Client: What is the target, and where does the binder sit? I have these two sequences.
Target, a DUF177 domain-containing protein from a Clostridia bacterium, possibly one domain of it: MQVDVSQVKRSPGRRHQVELTGKPAEPLSWQGEVLVFTQPLAVNLTLESGKGGSIYAQGELRTALQTVCSRCLQPVEYPVVTEIEGKFYQEGKSPVDEEEEFPGQVYSGDTLQLDGLIRESIYLSLPMQFLCSEECRGLCPYCGSRADAGCNCEHEQVDPRFEVLKKLLKDKN
Starting nanobody: QVQLQESGGGLVQAGGSLRLSCAASGNTEHILVMGWYRQAPGKEREFVAAITITGRTKYADSVKGRFTISRDNAKNTVYLQMNSLKPEDTAVYYCASNLYDYWGQGTQVTVSS

The two are predicted to dock like this:
């Protein structure tokens, strides 16, 4: 994905809105697997030029991923809504890196290449685990059915810390 | 293909500071994001902070304002400056790259009251 910034550079300090849709230029891997997108990448940016043809981009990235729940292994469509932010410096100028929060990227001509920034933003947004719900209990270790769906396993191995509670339930009878 | 080595852990009193380092070696040209994660005894591993190759950062709410992540791209090294440490920050801290594809061995941080 790319954007023409010729008008942006002619109007320093003015904010320009850009909407883009597309696909990732390169596959993205996550935990040894390639991420599967179920929606196109939708990018909404505000662009503003600064000194020496620098461009500040800020906005939002939207897409969705086909994943599996880390606890129950059911397929899950995971929505991605995340910030996208970057600074671009025109080639042939020395970037001023005065302890600023990020070094940015170099561009040439009047075109910004957004693929790197998009990929970083997707990676930064992903959780350690995907869940079908916050209440997911996973799978029964004995039969492999969903733990919250109710299984016919009469005997489950109980954490030893709960053996006292189990004894109390038996004593009621 | 990527090796991550943490250092800088140790014992510190509450209110003190530590700086963790994570050096990456091997096929580092594909690393886009590096981050810090921690695991306390009996708890699941949790996110602490991450930084992209272009310097953009993200923090867990529990460490915002106290921890600062930074990156030296020339050394392929990421740092975690931990200030105002609390006993609840006691954990093994792990460095990871590209959303958990490669992990370090971990470094222990212990905060005494």
């Amino acid at each position: 994905m790319q954007v023409d910034v010729s008008q942006v550079k002619r109007s320093p300090g003015r904010r320009h809105q850009v909407e883009l849709t597309g696909k990732p230029a390169e596959p993205l891997s996550w935990q040894g697997e390639v991420l599967v997108f179920t929606q196109p990448l939708a990018v909404n940016l505000t662009l503003e030029s600064g000194k020496g043809g620098s461009i500040y981009a800020q906005g939002e990235l939207r897409t969705a991923l086909q994943t599996v729940c880390s606890r129950c292994l059911q397929p899950v469509e995971y929505p991605v809504v995340t910030e996208i932010e970057g600074k671009f410096y025109q080639e042939g100028k020395s970037p001023v890196d005065e302890e600023e929060e990020f070094p940015g990227q170099v561009y040439s001509g009047d075109t910004l290449q957004l693929d790197g920034l998009i990929r970083e933003s997707i990676y930064l947004s992903l959780p350690m685990q995907f869940l079908c719900s916050e209440e997911c209990r996973g799978l029964c270790p004995y039969c492999g059915s969903r733990a919250d769906a109710g299984c016919n396993c009469e005997h489950e191995q109980v954490d030893p810390r709960f053996e006292v509670l189990k004894k109390l339930l038996k004593d009621k009878n | 293909q990527v090796q991550l080595q943490e250092s800088g852990g140790g014992l510190v009193q509450a209110g003190g500071s530590l700086r963790l380092s994570c050096a990456a070696s091997g096929n580092t040209e594909h690393i886009l994001v590096m981050g810090w994660y921690r695991q306390a005894p009996g708890k699941e591993r949790e996110f602490v902070a991450a930084i992209t190759i272009t310097g953009r950062t993200k923090y867990a709410d529990s460490v915002k304002g106290r921890f600062t992540i930074s990156r030296d791209n020339a050394k392929n090294t990421v740092y975690l400056q931990m200030n105002s440490l609390k006993p609840e920050d006691t954990a093994v801290y792990y460095c990871a790259s590209n959303l958990y594809d490669y992990w370090g061995q971990g470094t222990q941080v212990t905060v005494s009251s």

Consultant: The site combines a helix carrying Arg119, Glu120, Tyr123 and Leu124, strands carrying Trp30 and Glu83 to Glu85, and loops around Gln31, Pro103 and Leu126 to Met128. It is therefore part acidic and part greasy. In the starting model, the binder's CDR1 faces the helix, CDR2 lies along Glu120, Leu124 and Glu83, and CDR3 reaches Gln31 and Met128. Numbering is sequential along each chain. The structures and binding effects discussed here are computed; they are plausible, but nothing has been measured. A mutant replaces the best design so far only if it is predicted to improve on it.

Client: Take G55A in CDR2 with D101I in CDR3. What happens?

Consultant: The predicted effect is negative, so the starting design stays. The binder's Asp101 side chain hydrogen-bonds to the backbone of target Gln31 and Gly32; Ile101 only touches Gln31. Ala55 gains contact with Pro103. A likely reason for the loss is that isoleucine cannot make aspartate's hydrogen bonds, though G55A is not tested separately.

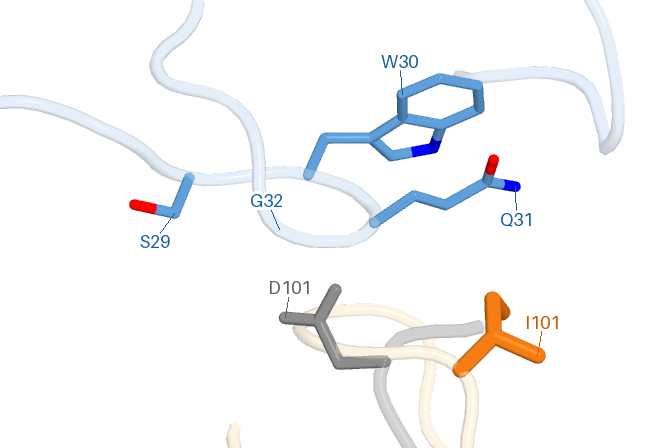
Close-up of D101I with target residues Ser29, Trp30, Gln31 and Gly32; the old side chain is gray, the new one orange and the target blue. In every panel, a dashed line is a polar contact in that particular model; some don't hold up in repeat predictions, and the text doesn't count them.

Client: And A50M, at the edge of CDR2, with Y100D in CDR3?

Consultant: This mutant is predicted to bind much more weakly, and it is dropped. Tyr100 lies against the target's Gln31, Pro127 and Met128 and hydrogen-bonds to the Met128 backbone, while Ala50 only grazes Leu124. The model places neither new side chain reliably, so contacts cannot explain the result. Small, charged aspartate is probably a poor stand-in for tyrosine beside proline and methionine.

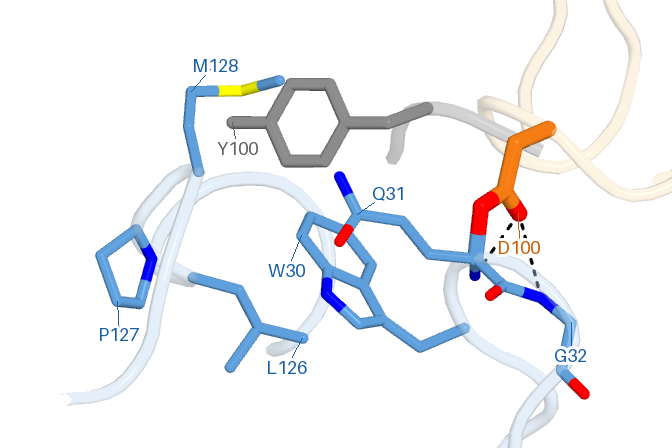
Close-up of Y100D with target residues Trp30, Gln31, Gly32, Leu126, Pro127 and Met128.

Client: Next, K58R in CDR2 and L99N in CDR3.

Consultant: Predicted affinity rises, and both mutations are carried forward. Arg58 keeps what Lys58 had: a hydrogen bond to the Leu124 backbone and contact with that residue's side chain. Asn99 gives up Leu99's packing against Tyr123, but its backbone now pairs with that of Gln31. Binder Val33 also reaches Leu124. The contacts do not show which mutation deserves the credit.

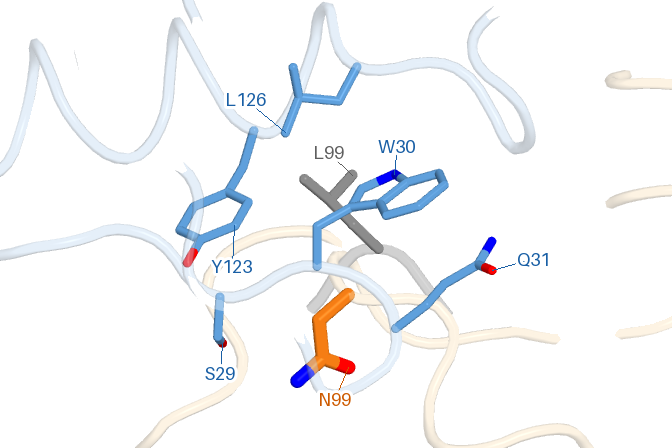
Close-up of L99N with target residues Ser29, Trp30, Gln31, Tyr123 and Leu126.

Client: On that new background, what do T54V in CDR2 and Y100N in CDR3 do?

Consultant: They bring a large predicted loss, and neither is kept. Val54 still touches Glu120 but loses Thr54's hydrogen bond to it. Asn100 keeps only Gln31, losing Trp30, Pro127, Met128 and a hydrogen bond to the Leu126 backbone. Asparagine probably offers too little greasy surface here, but the two mutations' shares cannot be separated.

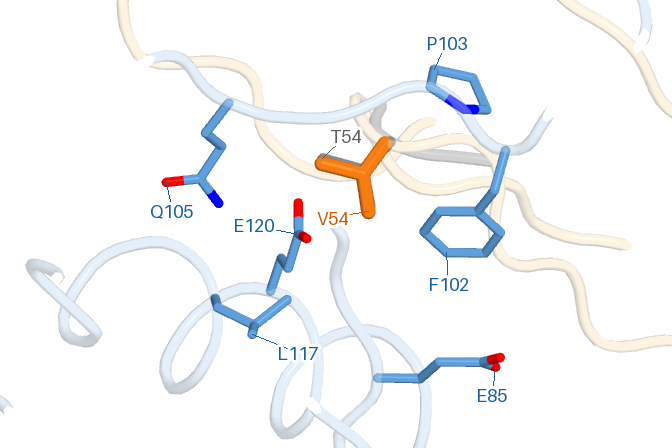
Close-up of T54V with target residues Glu85, Phe102, Pro103, Gln105, Leu117 and Glu120.

Client: What about V33M in CDR1 with N98Q in CDR3?

Consultant: The predicted effect is neutral, so the best design so far is unchanged. Met33 touches Tyr123 and Leu124 just as Val33 did, and Gln98 stays against Tyr123 as Asn98 did. Asn99 picks up a hydrogen bond to Ser29. Each swap keeps roughly the same polarity, which may be why little changes.

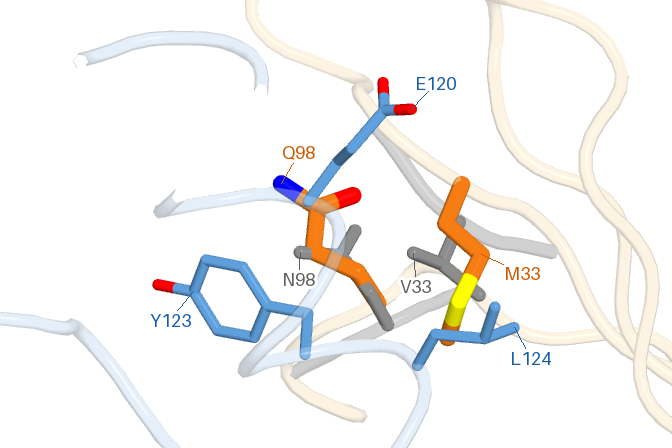
Close-up of V33M and N98Q with target residues Glu120, Tyr123 and Leu124.

Client: Now two CDR2 neighbors together, T52I and T54E.

Consultant: This mutant is predicted to weaken binding severely, and it is set aside. Thr52 and Thr54 both hydrogen-bond to Glu120, and Thr52 also touches Leu124. Neither replacement has a reliable modelled position. One plausible problem is that Glu54 puts a negative charge near the target's own glutamate, but T52I could contribute as well.

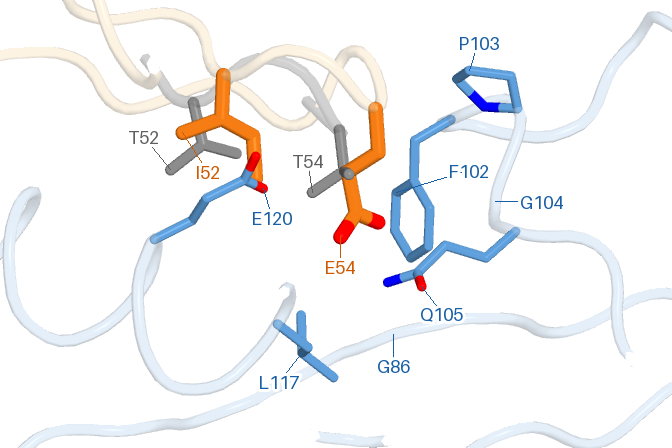
Close-up of T54E and T52I with target residues Gly86, Phe102, Pro103, Gly104, Gln105, Leu117 and Glu120.

Client: How about L32K in CDR1 with N98V in CDR3?

Consultant: Predicted affinity falls, and the mutant is not adopted. Leu32 rests on Arg119, Glu120 and Tyr123; Lys32 holds no steady contact. Val98 keeps Asn98's contact with Tyr123, while Val33 trades Leu124 for Glu120. Lysine's positive charge may sit badly near Arg119, though N98V changes at the same time.

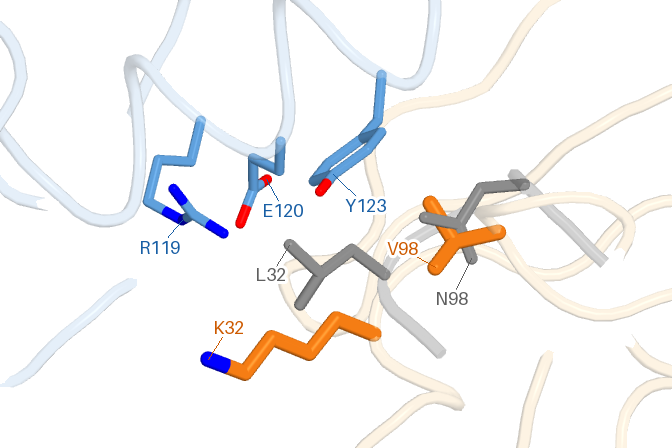
Close-up of L32K and N98V with target residues Arg119, Glu120 and Tyr123.

Client: Back in CDR2, what do G55I and R58F do?

Consultant: The predicted effect is strongly negative, so Gly55 and Arg58 remain. Gly55 only skims Phe102, whereas Arg58 bonds to the Leu124 backbone and lies against its side chain. The model is unsure where either new residue goes. Phenylalanine cannot replace arginine's hydrogen bond, which may matter, but G55I is a second suspect.

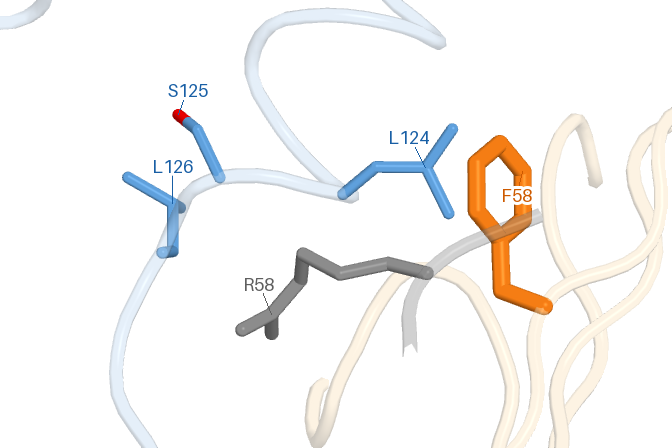
Close-up of R58F with target residues Leu124, Ser125 and Leu126.

Client: And R56S with R58Q, again in CDR2?

Consultant: Here too, a large loss is predicted, and both arginines stay. Arg56 hydrogen-bonds to Ser121 and the Glu83 backbone and packs on Glu85 and Leu124; Ser56 keeps only a hydrogen bond, to the Glu85 backbone. Gln58 touches Leu124 without Arg58's hydrogen bond. Losing two positive charges near an acidic strand probably hurts, although the binder also shifts on the target, which blurs the comparison.

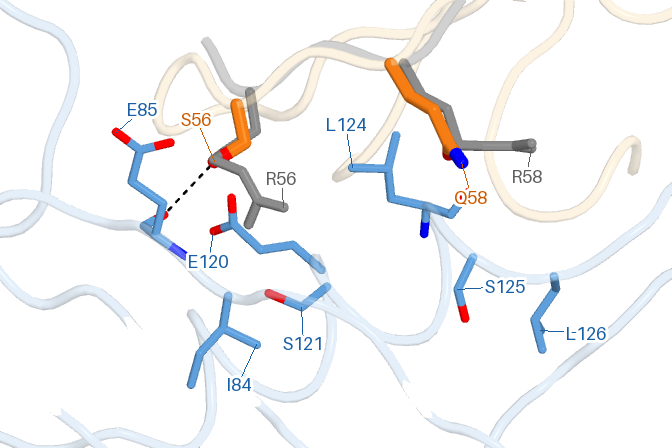
Close-up of R56S and R58Q with target residues Ile84, Glu85, Glu120, Ser121, Leu124, Ser125 and Leu126.

Client: What about I51L and T54S, also in CDR2?

Consultant: Predicted binding is essentially unchanged, and the best design so far stands. Ile51 has only a marginal contact with Leu124, and Leu51 has no steady one. Ser54 keeps the side-chain hydrogen bond to Glu120 and adds one from its backbone, while losing Thr54's packing. Serine retains the hydroxyl group, which probably explains why it is tolerated.

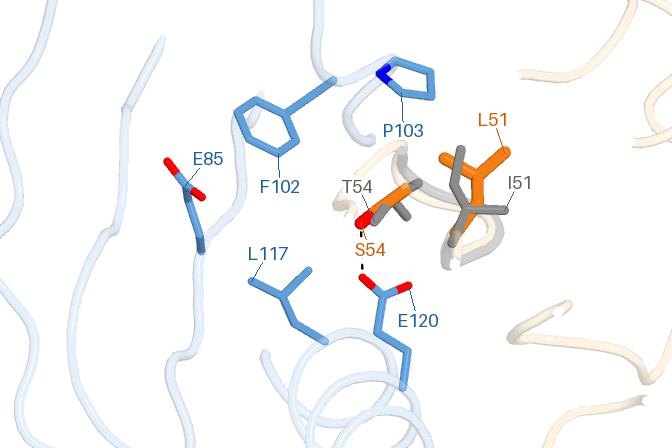
Close-up of T54S and I51L with target residues Glu85, Phe102, Pro103, Leu117 and Glu120.

Client: Then N99Y and Y100L, side by side in CDR3?

Consultant: No real change is predicted, so neither mutation is carried forward. Tyr99 keeps the backbone pairing with Gln31, packs on Trp30, Tyr123 and Leu126, and hydrogen-bonds to the backbone of Tyr123, Leu124 and Leu126. Leu100 keeps Gln31 and Met128 but loses Tyr100's other contacts. The new tyrosine may offset what its neighbor gives up.

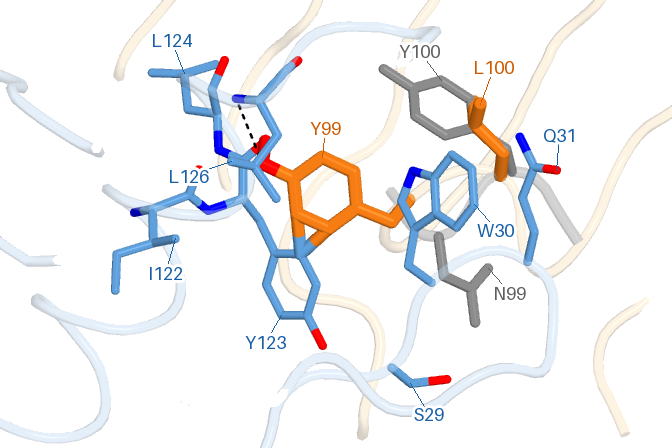
Close-up of N99Y and Y100L with target residues Ser29, Trp30, Gln31, Ile122, Tyr123, Leu124 and Leu126.

Client: Consider L32V in CDR1 with A50P beside CDR2.

Consultant: The predicted effect is flat, and the best design so far holds. Val32 touches the same Arg119, Glu120 and Tyr123 as Leu32. Pro50 packs on Leu124, which Ala50 only grazes, while Val33 loses that residue and Arg56 gains contact with Ser121. Valine is smaller than leucine but still greasy, which probably suits this spot.

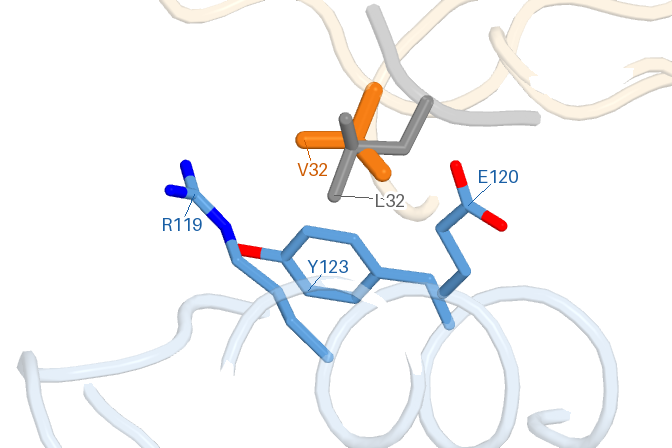
Close-up of L32V with target residues Arg119, Glu120 and Tyr123.

Client: What do T52R and R56L do in CDR2?

Consultant: This mutant is predicted to bind far more weakly and is rejected. Thr52's hydrogen bond to Glu120 and Arg56's contacts with Glu83, Glu85, Ser121 and Leu124 are at stake, and the model gives no dependable position for either replacement. Leu56 has no positive charge to offer the nearby glutamates, a likely handicap, but T52R may share the blame.

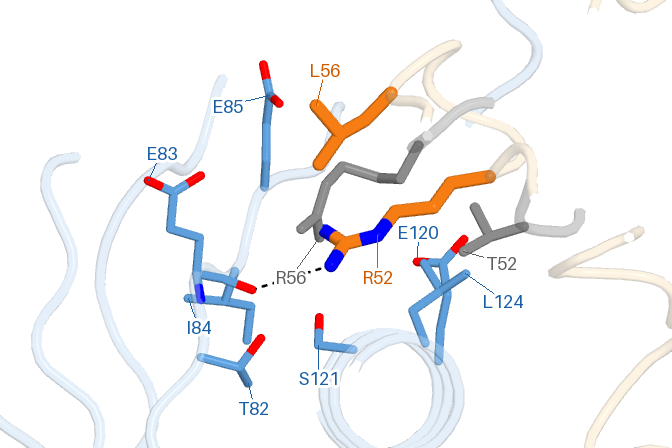
Close-up of R56L and T52R with target residues Thr82, Glu83, Ile84, Glu85, Glu120, Ser121 and Leu124.

Client: And I53R with R56K in the same loop?

Consultant: Predicted affinity holds steady, so the mutant does not displace the best design so far. Lys56 loses Arg56's hydrogen bonds to Ser121 and the Glu83 backbone, but forms salt bridges with Glu83 and Glu85 and still packs on Leu124. Arg53, like Ile53, stays at the margin of Glu120. Keeping a positive charge at 56 probably preserves the attraction.

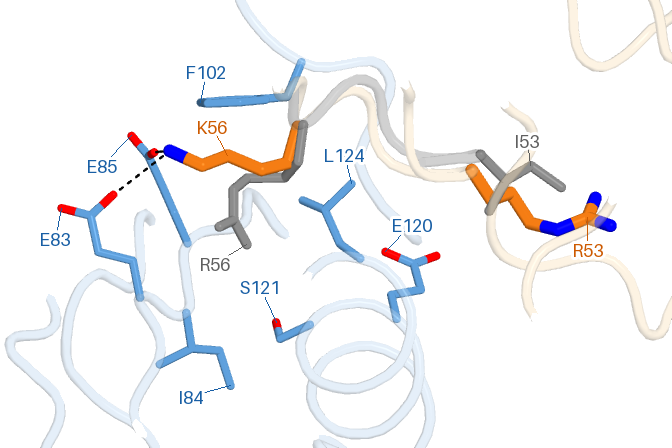
Close-up of R56K and I53R with target residues Glu83, Ile84, Glu85, Phe102, Glu120, Ser121 and Leu124.

Client: Now T52I with G55V, both in CDR2.

Consultant: The prediction is a heavy loss, and both originals stay. Thr52 hydrogen-bonds to Glu120 and packs on Leu124; Gly55 is only near Phe102. Again, neither new side chain is placed with confidence. Isoleucine cannot hydrogen-bond to Glu120 through its side chain, which may contribute, but G55V is not tested alone.

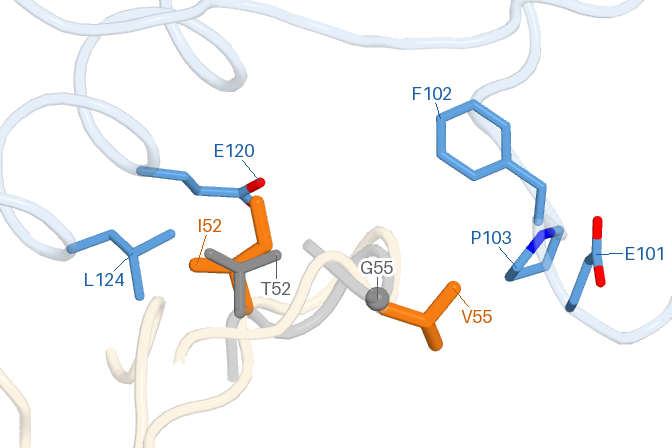
Close-up of T52I and G55V with target residues Glu101, Phe102, Pro103, Glu120 and Leu124.

Client: In CDR3, what about N98G and N99S?

Consultant: The predicted effect is positive, and both mutations join the best design so far. Gly98 has only slight contact with Tyr123 and Leu126, where Asn98 packed on Tyr123. Ser99 keeps the backbone pairing with Gln31 and adds contact with Tyr123. Nearby, Val33 gains Glu120 and Tyr100 gains Leu126. These gains fit the prediction but do not isolate its cause.

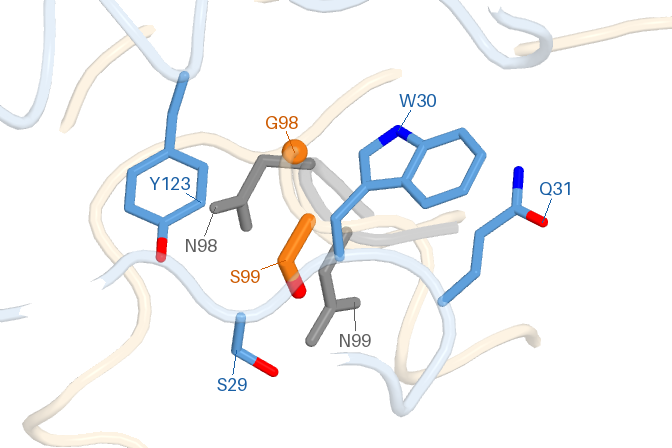
Close-up of N99S and N98G with target residues Ser29, Trp30, Gln31 and Tyr123.

Client: With those in place, what do G55I and Y100E do?

Consultant: They are predicted to weaken binding, so both are left out. Glu100 hydrogen-bonds to Gln31 but loses Tyr100's contacts with Trp30, Leu126, Pro127 and Met128. Ile55 gains Pro103, yet Arg56 loses its salt bridge with Glu83. A charged side chain is probably a poor match for the greasy loop, though the mutations are not separated.

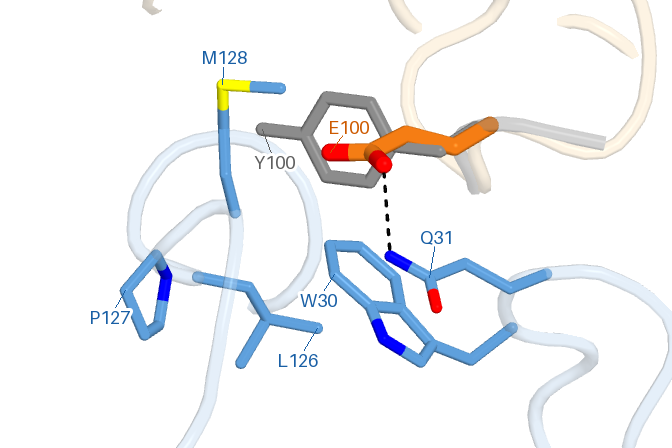
Close-up of Y100E with target residues Trp30, Gln31, Leu126, Pro127 and Met128.

Client: And G55L with D101E?

Consultant: Predicted binding stays about level, and the best design so far remains in place. Leu55 packs on Pro103. Glu101 touches Gln31 and Gly32 but lacks Asp101's hydrogen bonds to Ser29 and to the backbone of Gln31 and Gly32. Arg56 also loses its salt bridge with Glu83. The contacts alone do not explain why so little changes.

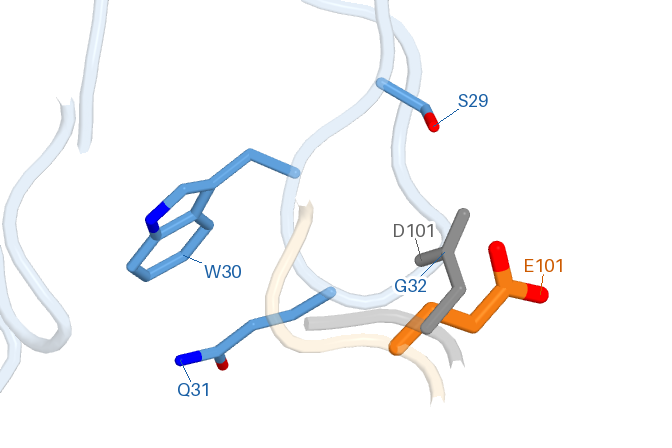
Close-up of D101E with target residues Ser29, Trp30, Gln31 and Gly32.

Client: So which design finishes best?

Consultant: The one carrying K58R, N98G and L99S relative to the start, with a large predicted gain overall and a confidently modelled interface.
Final design: QVQLQESGGGLVQAGGSLRLSCAASGNTEHILVMGWYRQAPGKEREFVAAITITGRTRYADSVKGRFTISRDNAKNTVYLQMNSLKPEDTAVYYCASGSYDYWGQGTQVTVSS

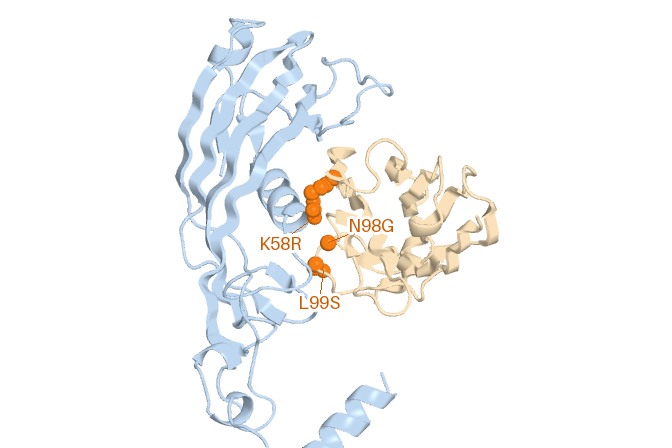
The whole final complex, target pale blue and binder pale orange, with the side chains that differ from the start as orange spheres.

Client: What does this target want from a binder?

Consultant: The predictions favor these choices:

In CDR3, keep Tyr100 against Trp30 and the Leu126 to Met128 loop. Asp, Asn and Glu all come with predicted losses; Leu is tolerated only alongside Tyr99. Asp101 suits the Gln31 and Gly32 backbone, and Ile looks worse. Glu may pass, though it was paired with G55L. Positions 98 and 99 are more permissive, and the best version has small Gly98 and Ser99.

In CDR2, keep a positive charge at 56, facing Glu83 and Glu85; Arg and Lys both serve. At 58, favor Arg, which bonds to the Leu124 backbone, over Phe or Gln. Keep Thr52, and keep a hydroxyl at 54, Thr or Ser, for Glu120. Avoid adding negative charge there. Swaps at Gly55 give mixed results and never stand alone, so its role stays open.

In CDR1, place a greasy residue at 32, Leu or Val, rather than Lys, and Val or Met at 33. Framework Tyr37 and Trp103 also touch Met128, but neither is varied here. Most losses come from paired mutations, so the blame for any single one remains tentative.